Tuning a nanobody against a MerR family regulator

The surface this nanobody covers is a stretch of helix and loop with a proline near its middle and charged side chains around the rim. It belongs to a MerR family transcriptional regulator from Pseudomonadota.

Target sequence: MASYGIREIAREAGCNEQTVRWYEEQGLLPPVARTGGGQRRYSERHRQHLNFLRHARELGFSLDAIRELLTLYQAPDRACAAADEIAARQLGEVRRKIQRLQRLETELARMLAACEGGRIADCRVIETLADHSHAHCLSEDHAA

Starting nanobody: EVQLVESGGGLVQAGGSLRLSCVASGITIGDSESAWYRQPPGNERDWVATIEGGSTEYADSVKGRFTVSRDNAKNTLYLQMNSLEPEDTATYYCWDSRTMIWGQGTLVTVSS

In silico complex, binder last:
């Protein structure tokens, strides 16, 4: 049965040691035993949890959503519908972000079409960015 | 809402006993993996004991003195602590794999 020290488990999970310790403090890892010398020893189950955490973070899930998914993972007798609901909420957020990026794409294309290669004082890219820093034309207020 | 609430801590003389309770609400913990941890003053939270199904495991420092158990009808995890020593002084926390949260903890103070 595989047994890892903190440096080894962090390497295997593709994160640093501080991240492993932070997940432990958040209650997101199974119990971690100590050796007789007081050092934490991690198992393959911990590696699987850390891998799950890394992948879910890469997909943009919040820690609260990941906690909920992990609790379902630990309760295999529960209905898959709960996990589907969490994923559906995340899909909705991804779709909204795509829409915002598509609006940004359209606006940048419009600015480039309007900019006829003149001086900076006449450049719509600069003009729009100066105005945009005061928060309007991409006015859906949720960041992508 | 899902909560874990620890209780049963207090002041006890060395050699004494205490029984800690952890009541889960908002979710049934069943045969899941549950654990007790403790945090001595000024130190990191340390694992104490685990129960999963019928299997138990203990940290070397408490083996033979502490017993973890649970009552599924009451959705409650227990830690029976016997032969208490001053180094057992800590805030005790429970954890369960179906909640993955910490409670507020219950303070155990063992005086010599």
């Amino acid at each position: 049965m595989a047994s890892y020290g903190i440096r080894e488990i962090a390497r295997e999970a593709g994160c640093n040691e501080q991240t492993v310790r932070w997940y432990e403090e958040q209650g997101l890892l199974p119990p971690v035993a100590r050796t007789g010398g007081g050092q934490r020893r991690y198992s393959e189950r911990h590696r699987q949890h850390l891998n799950f955490l890394r992948h879910a973070r890469e997909l943009g899930f919040s820690l609260d959503a990941i906690r909920e998914l992990l609790t379902l993972y630990q309760a295999p007798d529960r209905a898959c519908a709960a996990a589907d609901e969490i994923a559906a909420r995340q899909l909705g957020e991804v779709r909204r972000k795509i829409q915002r990026l598509q609006r940004l794409e359209t606006e940048l294309a419009r600015m480039l079409a309007a900019c006829e290669g003149g001086r900076i004082a006449d450049c719509r890219v600069i003009e729009t960015l100066a105005d945009h820093s005061h928060a309007h034309c991409l006015s859906e207020d949720h960041a992508a | 809402e899902v909560q874990l609430v620890e209780s049963g801590g207090g002041l006890v003389q060395a050699g004494g006993s205490l029984r800690l309770s952890c009541v889960a609400s908002g979710i049934t913990i069943g045969d899941s993996e549950s654990a007790w941890y403790r945090q001595p003053p000024g130190n990191e939270r340390d694992w104490v004991a685990t129960i999963e199904g019928g299997s138990t495991e203990y940290a070397d420092s408490v083996k033979g003195r502490f017993t973890v158990s649970r009552d599924n009808a009451k959705n409650t995890l227990y830690l029976q602590m016997n032969s208490l020593e001053p180094e057992d002084t800590a805030t005790y926390y429970c954890w369960d794999s179906r909640t993955m949260i910490w409670g507020q903890g219950t303070l155990v103070t063992v005086s010599s």

Numbering runs sequentially along each chain and follows no antibody scheme. Every structure and binding verdict here is predicted from a modelled interface, and none is measured.

At the start, the binder's Glu33, Ala35, Thr50 and Trp95 gather around target Pro31, while Met100 in the CDR3 loop leans on a neighbouring helix. Each step mutates the running best and is compared with it.

Q: Binder Thr99, in CDR3, only grazes target Arg67 and Thr71. Following Thr99 to Tyr, how does the binder compare with the starting design?

A: It is predicted to bind far worse. No reliable bound structure emerges, so contacts cannot explain why. The starting design remains the running best.

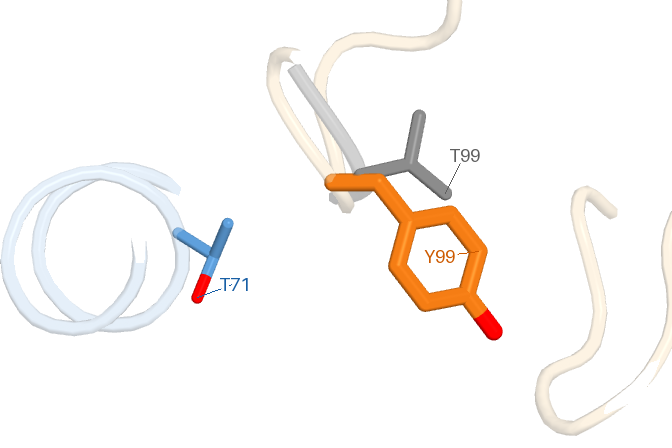
Thr99 to Tyr beside target Thr71, with the old side chain gray, the new one orange and target residues blue. Here and below, any dashes link polar atoms that lie close in one sampled model; only those that persist from model to model count as bonds in the text.

Q: Binder Met100 rests against target Leu28, Arg67, Leu70 and Thr71, and Ile101 brushes Arg67. What happens if we combine Thr99 to Tyr, Met100 to Phe and Ile101 to Gly?

A: Predicted binding improves, and all three carry forward. Phe100 trades packing on Arg67 for His49 and Gln74 while keeping a backbone hydrogen bond to Arg67. Tyr99 stays peripheral, and binder Trp102 settles against target Glu25 and Gln26. The ring may fill its hollow better while glycine makes room, but this step cannot divide the credit.

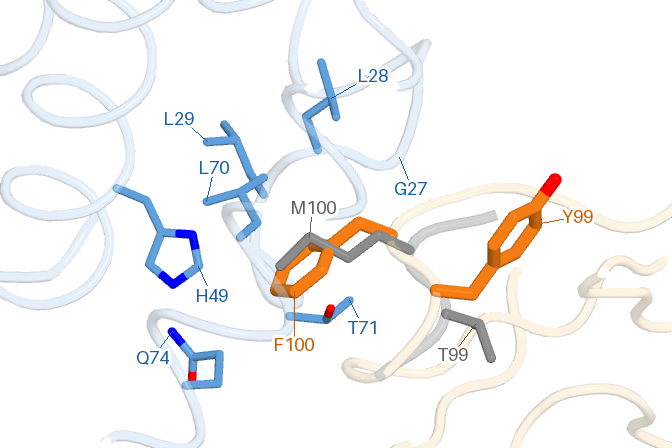
Met100 to Phe and Thr99 to Tyr, with target residues including Leu28, His49, Leu70, Thr71 and Gln74.

Q: Binder Tyr99 just skims target Arg67 and Thr71. Good or bad for binding: Tyr99 to Asp?

A: Bad, by a large predicted margin. An acid near an arginine might seem attractive, but the model finds no convincing pose to interpret. Tyr99 stays.

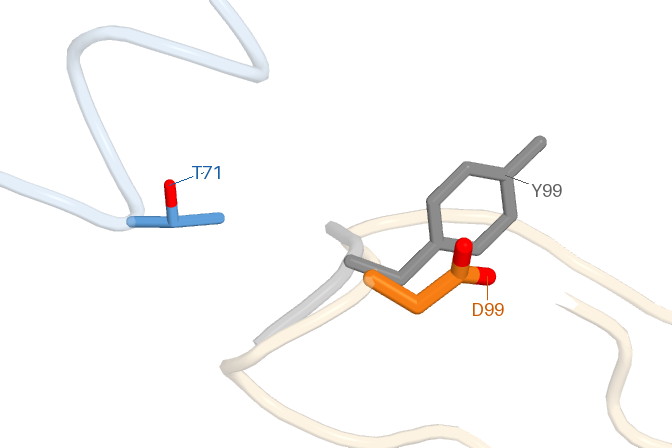
Tyr99 to Asp beside target Thr71.

Q: Binder Gly101 lies lightly against target Gln26, Gly27 and Arg67. Following Gly101 to Thr, how does the binder compare with the running best?

A: It is expected to bind far worse. Threonine makes the same faint contacts, while binder Phe100 loses its packing on target Thr71. A side chain here may disturb how the loop sits.

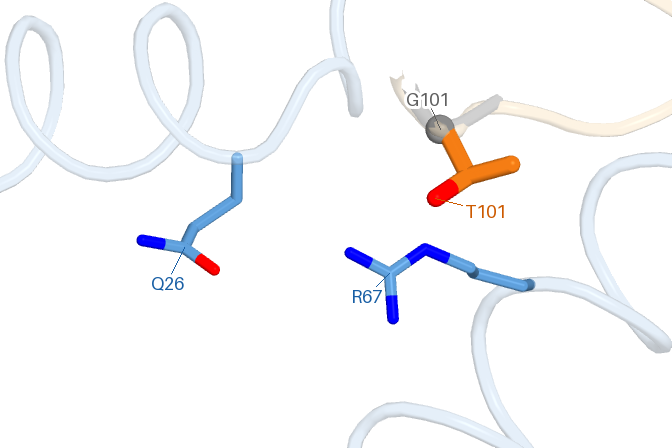
Gly101 to Thr near target Gln26 and Arg67.

Q: What happens if that same lightly touching position regains its original residue, through Gly101 to Ile?

A: Predicted binding gets much weaker, with no trustworthy pose. Because this undoes just one of the three accepted mutations, it shows that the combination depends on glycine in the model.

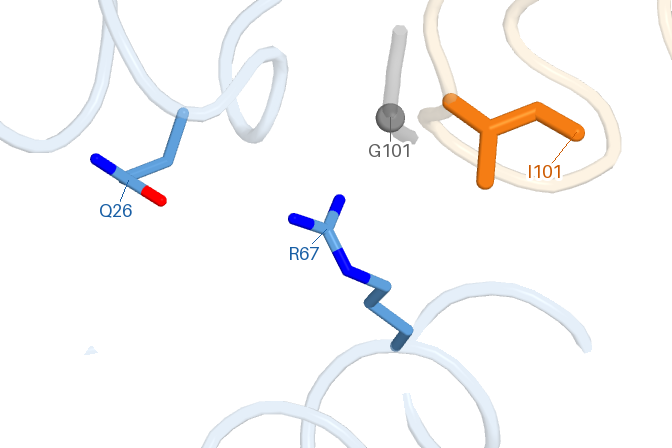
Gly101 to Ile near target Gln26 and Arg67.

Q: Binder Arg98, also in CDR3, hardly reaches target Thr71. Good or bad for binding: Arg98 to Asn?

A: Good, the model predicts, and Asn98 joins the running best. It forms a hydrogen bond with target Arg78. A neutral amide that can accept such a bond probably suits this neighbour better than another positive charge.

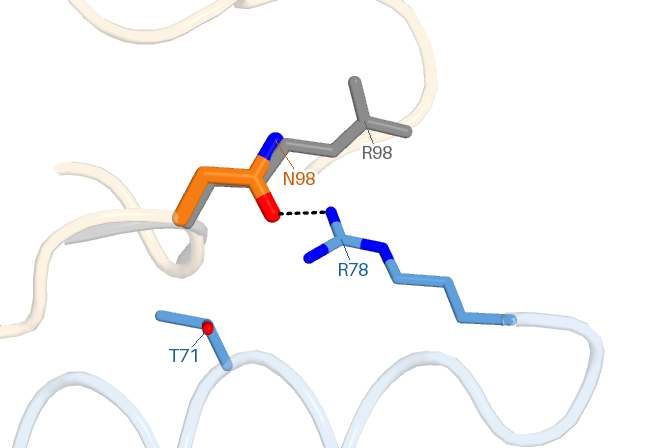
Arg98 to Asn with target Thr71 and Arg78.

Q: Binder Phe100 sits among target Leu28, His49, Leu70, Thr71 and Gln74. Following Phe100 to Tyr, how does the binder compare?

A: It is predicted to bind comparably, so Phe100 stays. Tyrosine keeps the packing and adds hydrogen bonds to His49 and Gln74. Those bonds may only repay the cost of taking its hydroxyl out of water.

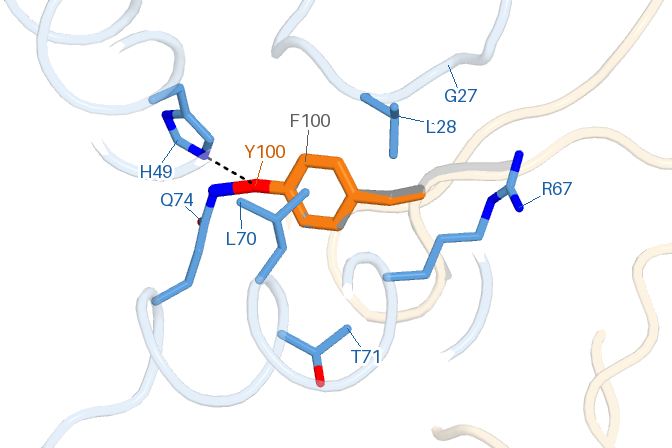
Phe100 to Tyr among target residues including Leu28, His49, Leu70, Thr71 and Gln74.

Q: What happens to binding if we replace the ring in that same hollow, with Phe100 to Ala?

A: It gets weaker in the prediction. Alanine keeps the backbone bond to target Arg67 but packs only against Leu28. Binder Ser97 gains a backbone hydrogen bond to target Gln74, which apparently cannot make up for the emptied space.

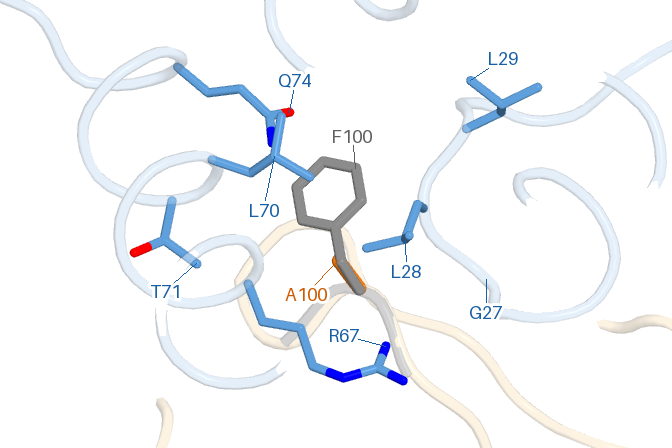
Phe100 to Ala with target residues including Leu28, Arg67, Leu70 and Thr71.

Q: Binder Asn98 hydrogen-bonds to target Arg78. Good or bad for binding: Asn98 to Thr?

A: Bad, according to the model. Threonine loses that bond and merely brushes target Thr71, although a salt bridge appears between binder Arg45 and target Glu25. Threonine is polar too, but may be too short to reach Arg78.

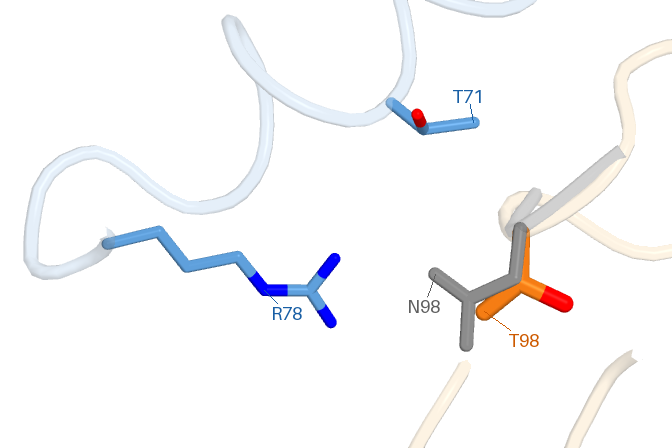
Asn98 to Thr with target Thr71 and Arg78.

Q: Starting again from the asparagine bonded to target Arg78, how does the binder compare following Asn98 to Tyr?

A: It is predicted to bind worse. Tyrosine also misses Arg78 and only skims Thr71. Of the residues tried here, asparagine alone makes the bond, which suggests that geometry matters more than length or polarity alone.

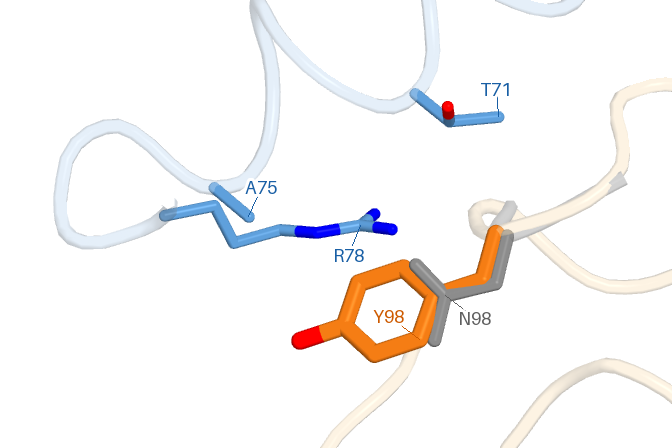
Asn98 to Tyr with target Thr71, Ala75 and Arg78.

Q: Binder Gly101 still has only slight contact with target Gln26, Gly27 and Arg67. What happens if we go with Gly101 to Tyr?

A: Computed binding falls sharply, even though the new ring packs against Arg67. The contacts don't explain the drop. Perhaps the loop needs glycine's backbone freedom more than an extra contact.

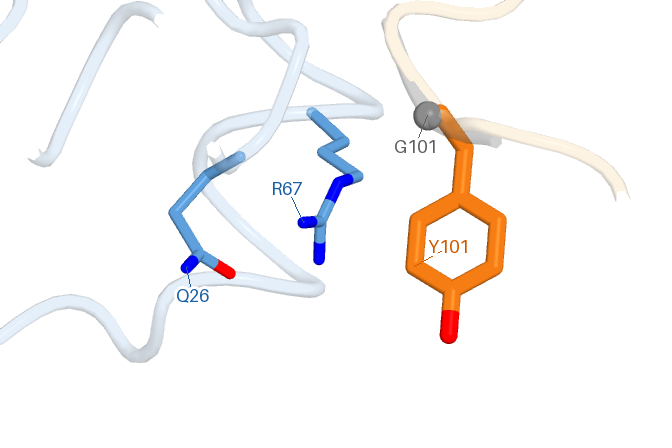
Gly101 to Tyr near target Gln26 and Arg67.

Q: Binder Ala35, in CDR1, now only grazes target Pro31. Good or bad for binding: Ala35 to Phe?

A: Bad, and the predicted loss is large. Phe35 and binder Tyr37 both pack on Pro31, but binder Glu33 and Trp95 lose their packing there, and Trp47 leaves target Ala33. Aromatic rings often pair well with proline, yet this one seems to crowd out established partners.

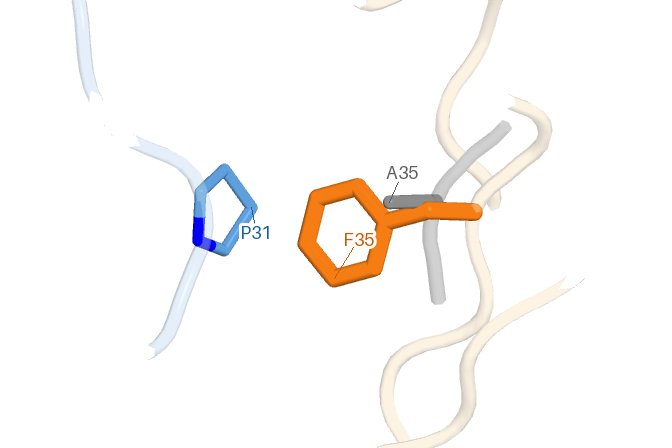
Ala35 to Phe beside target Pro31.

Q: Binder Glu33 touches target Pro31 and forms a salt bridge with target Arg45, which Glu52 in CDR2 just brushes. Gly101 grazes target Gln26, Gly27 and Arg67. Following Glu33 to Arg, Glu52 to Leu and Gly101 to Tyr together, how does the binder compare?

A: It is expected to bind far worse, and no dependable pose is found. Facing target Arg45 with a like charge could hurt, but Tyr101 already does badly alone, so the other mutations cannot be judged separately.

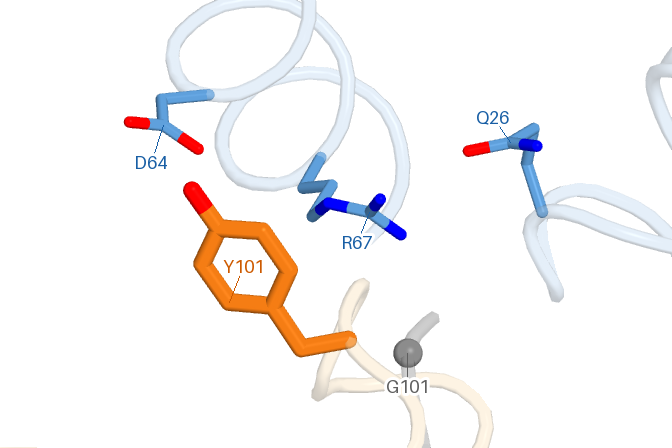
Gly101 to Tyr near target Gln26, Asp64 and Arg67, with the variant laid onto the earlier design's pose.

Q: With Asn98 now in place and binder Gly101 still skimming target Gln26, Gly27 and Arg67, what happens if we repeat Gly101 to Ile?

A: Predicted binding again gets much weaker. This time there is a pose: isoleucine scarcely meets Arg67, binder Phe100 loses target Thr71, and binder Trp102 loses target Gln26. As with threonine, the branched side chain seems to unsettle its neighbours.

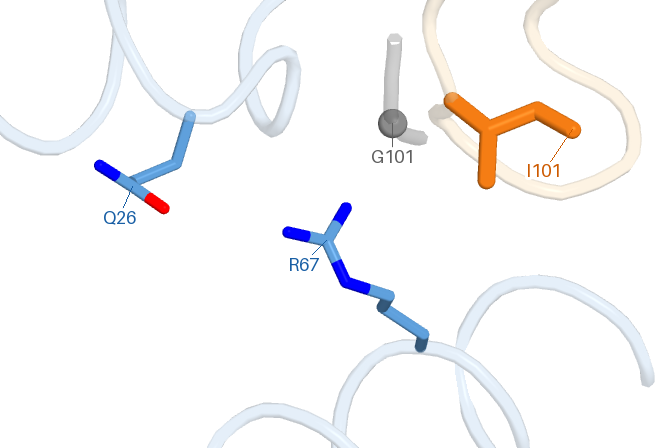
Gly101 to Ile near target Gln26 and Arg67.

Q: Binder Glu33 and Thr50 both lean on target Pro31, Glu33 pairs with target Arg45, and Phe100 fills its hollow. Good or bad for binding: Glu33 to Ser, Thr50 to Ala and Phe100 to Leu together?

A: Very bad, the model predicts. Ser33 and Ala50 no longer pack on Pro31, and Leu100 misses His49 and Gln74. Binder Glu52 takes over the salt bridge to target Arg45. Thinner packing at both patches is a plausible cause, though no single mutation can be blamed.

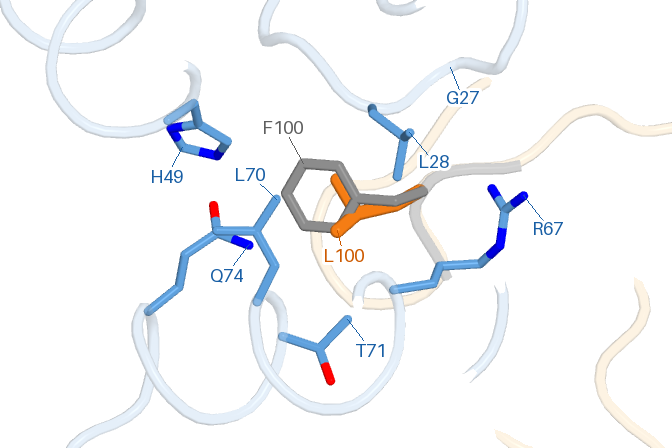
Phe100 to Leu among target residues including Leu28, His49, Arg67, Leu70 and Thr71.

Q: Binder Thr50, in CDR2, rests on target Pro31. Following Thr50 to Ile, how does the binder compare with the running best?

A: It is predicted to bind better, and Ile50 is kept. It still packs on Pro31, where a wholly nonpolar side chain probably suits the proline ring better. Binder Trp47 trades packing on target Ala33 for a hydrogen bond to the backbone of Val32, and binder Ser97 gains a backbone bond to target Gln74.

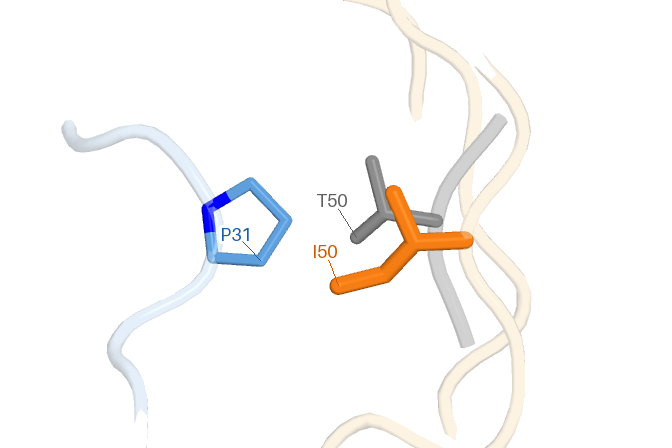
Thr50 to Ile beside target Pro31.

The overall best design carries Ile50, Asn98, Tyr99, Phe100 and Gly101. It is predicted to bind far better than the starting nanobody, with moderate confidence in the modelled interface.

Final sequence: EVQLVESGGGLVQAGGSLRLSCVASGITIGDSESAWYRQPPGNERDWVAIIEGGSTEYADSVKGRFTVSRDNAKNTLYLQMNSLEPEDTATYYCWDSNYFGWGQGTLVTVSS

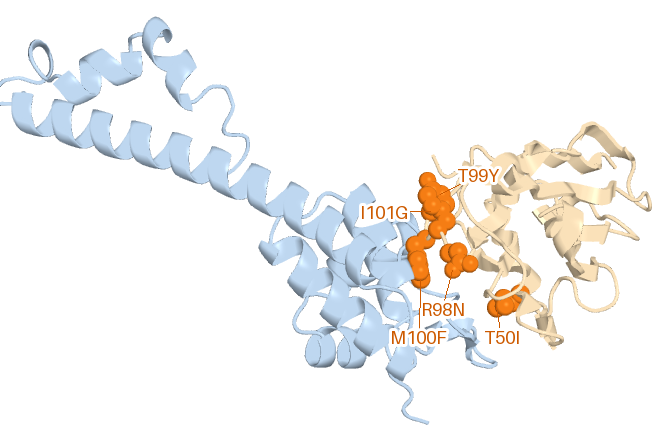
The whole final complex, with the target pale blue, the binder pale orange and side chains that differ from the start as orange spheres.

So what does this target want? The predictions favor snug packing around its Pro31, supplied by binder Glu33, Trp47, Ile50 and Trp95, with a small residue left at 35. They also favor an aromatic ring at binder position 100, Phe or Tyr, in the hollow lined by target Leu28, His49, Leu70, Thr71 and Gln74. Next door, glycine at 101 beats every alternative tried.

At binder position 98 the model prefers asparagine, although its bond to target Arg78 is not among the final structure's main contacts. Tyr99 is carried along without evidence that it helps alone.

The modelled interface also uses binder Trp95 and Trp102 to hydrogen-bond to the target backbone at Gly27 and Glu25. Acidic binder residues meet the target's arginines: Glu33 with Arg45, Glu44 with Arg21 and Arg40, and Asp46 with Arg34. None of these is tested alone. The predictions argue against a bulky ring at 35, aspartate at 99, a tiny side chain at 100, and giving up the glycine at 101.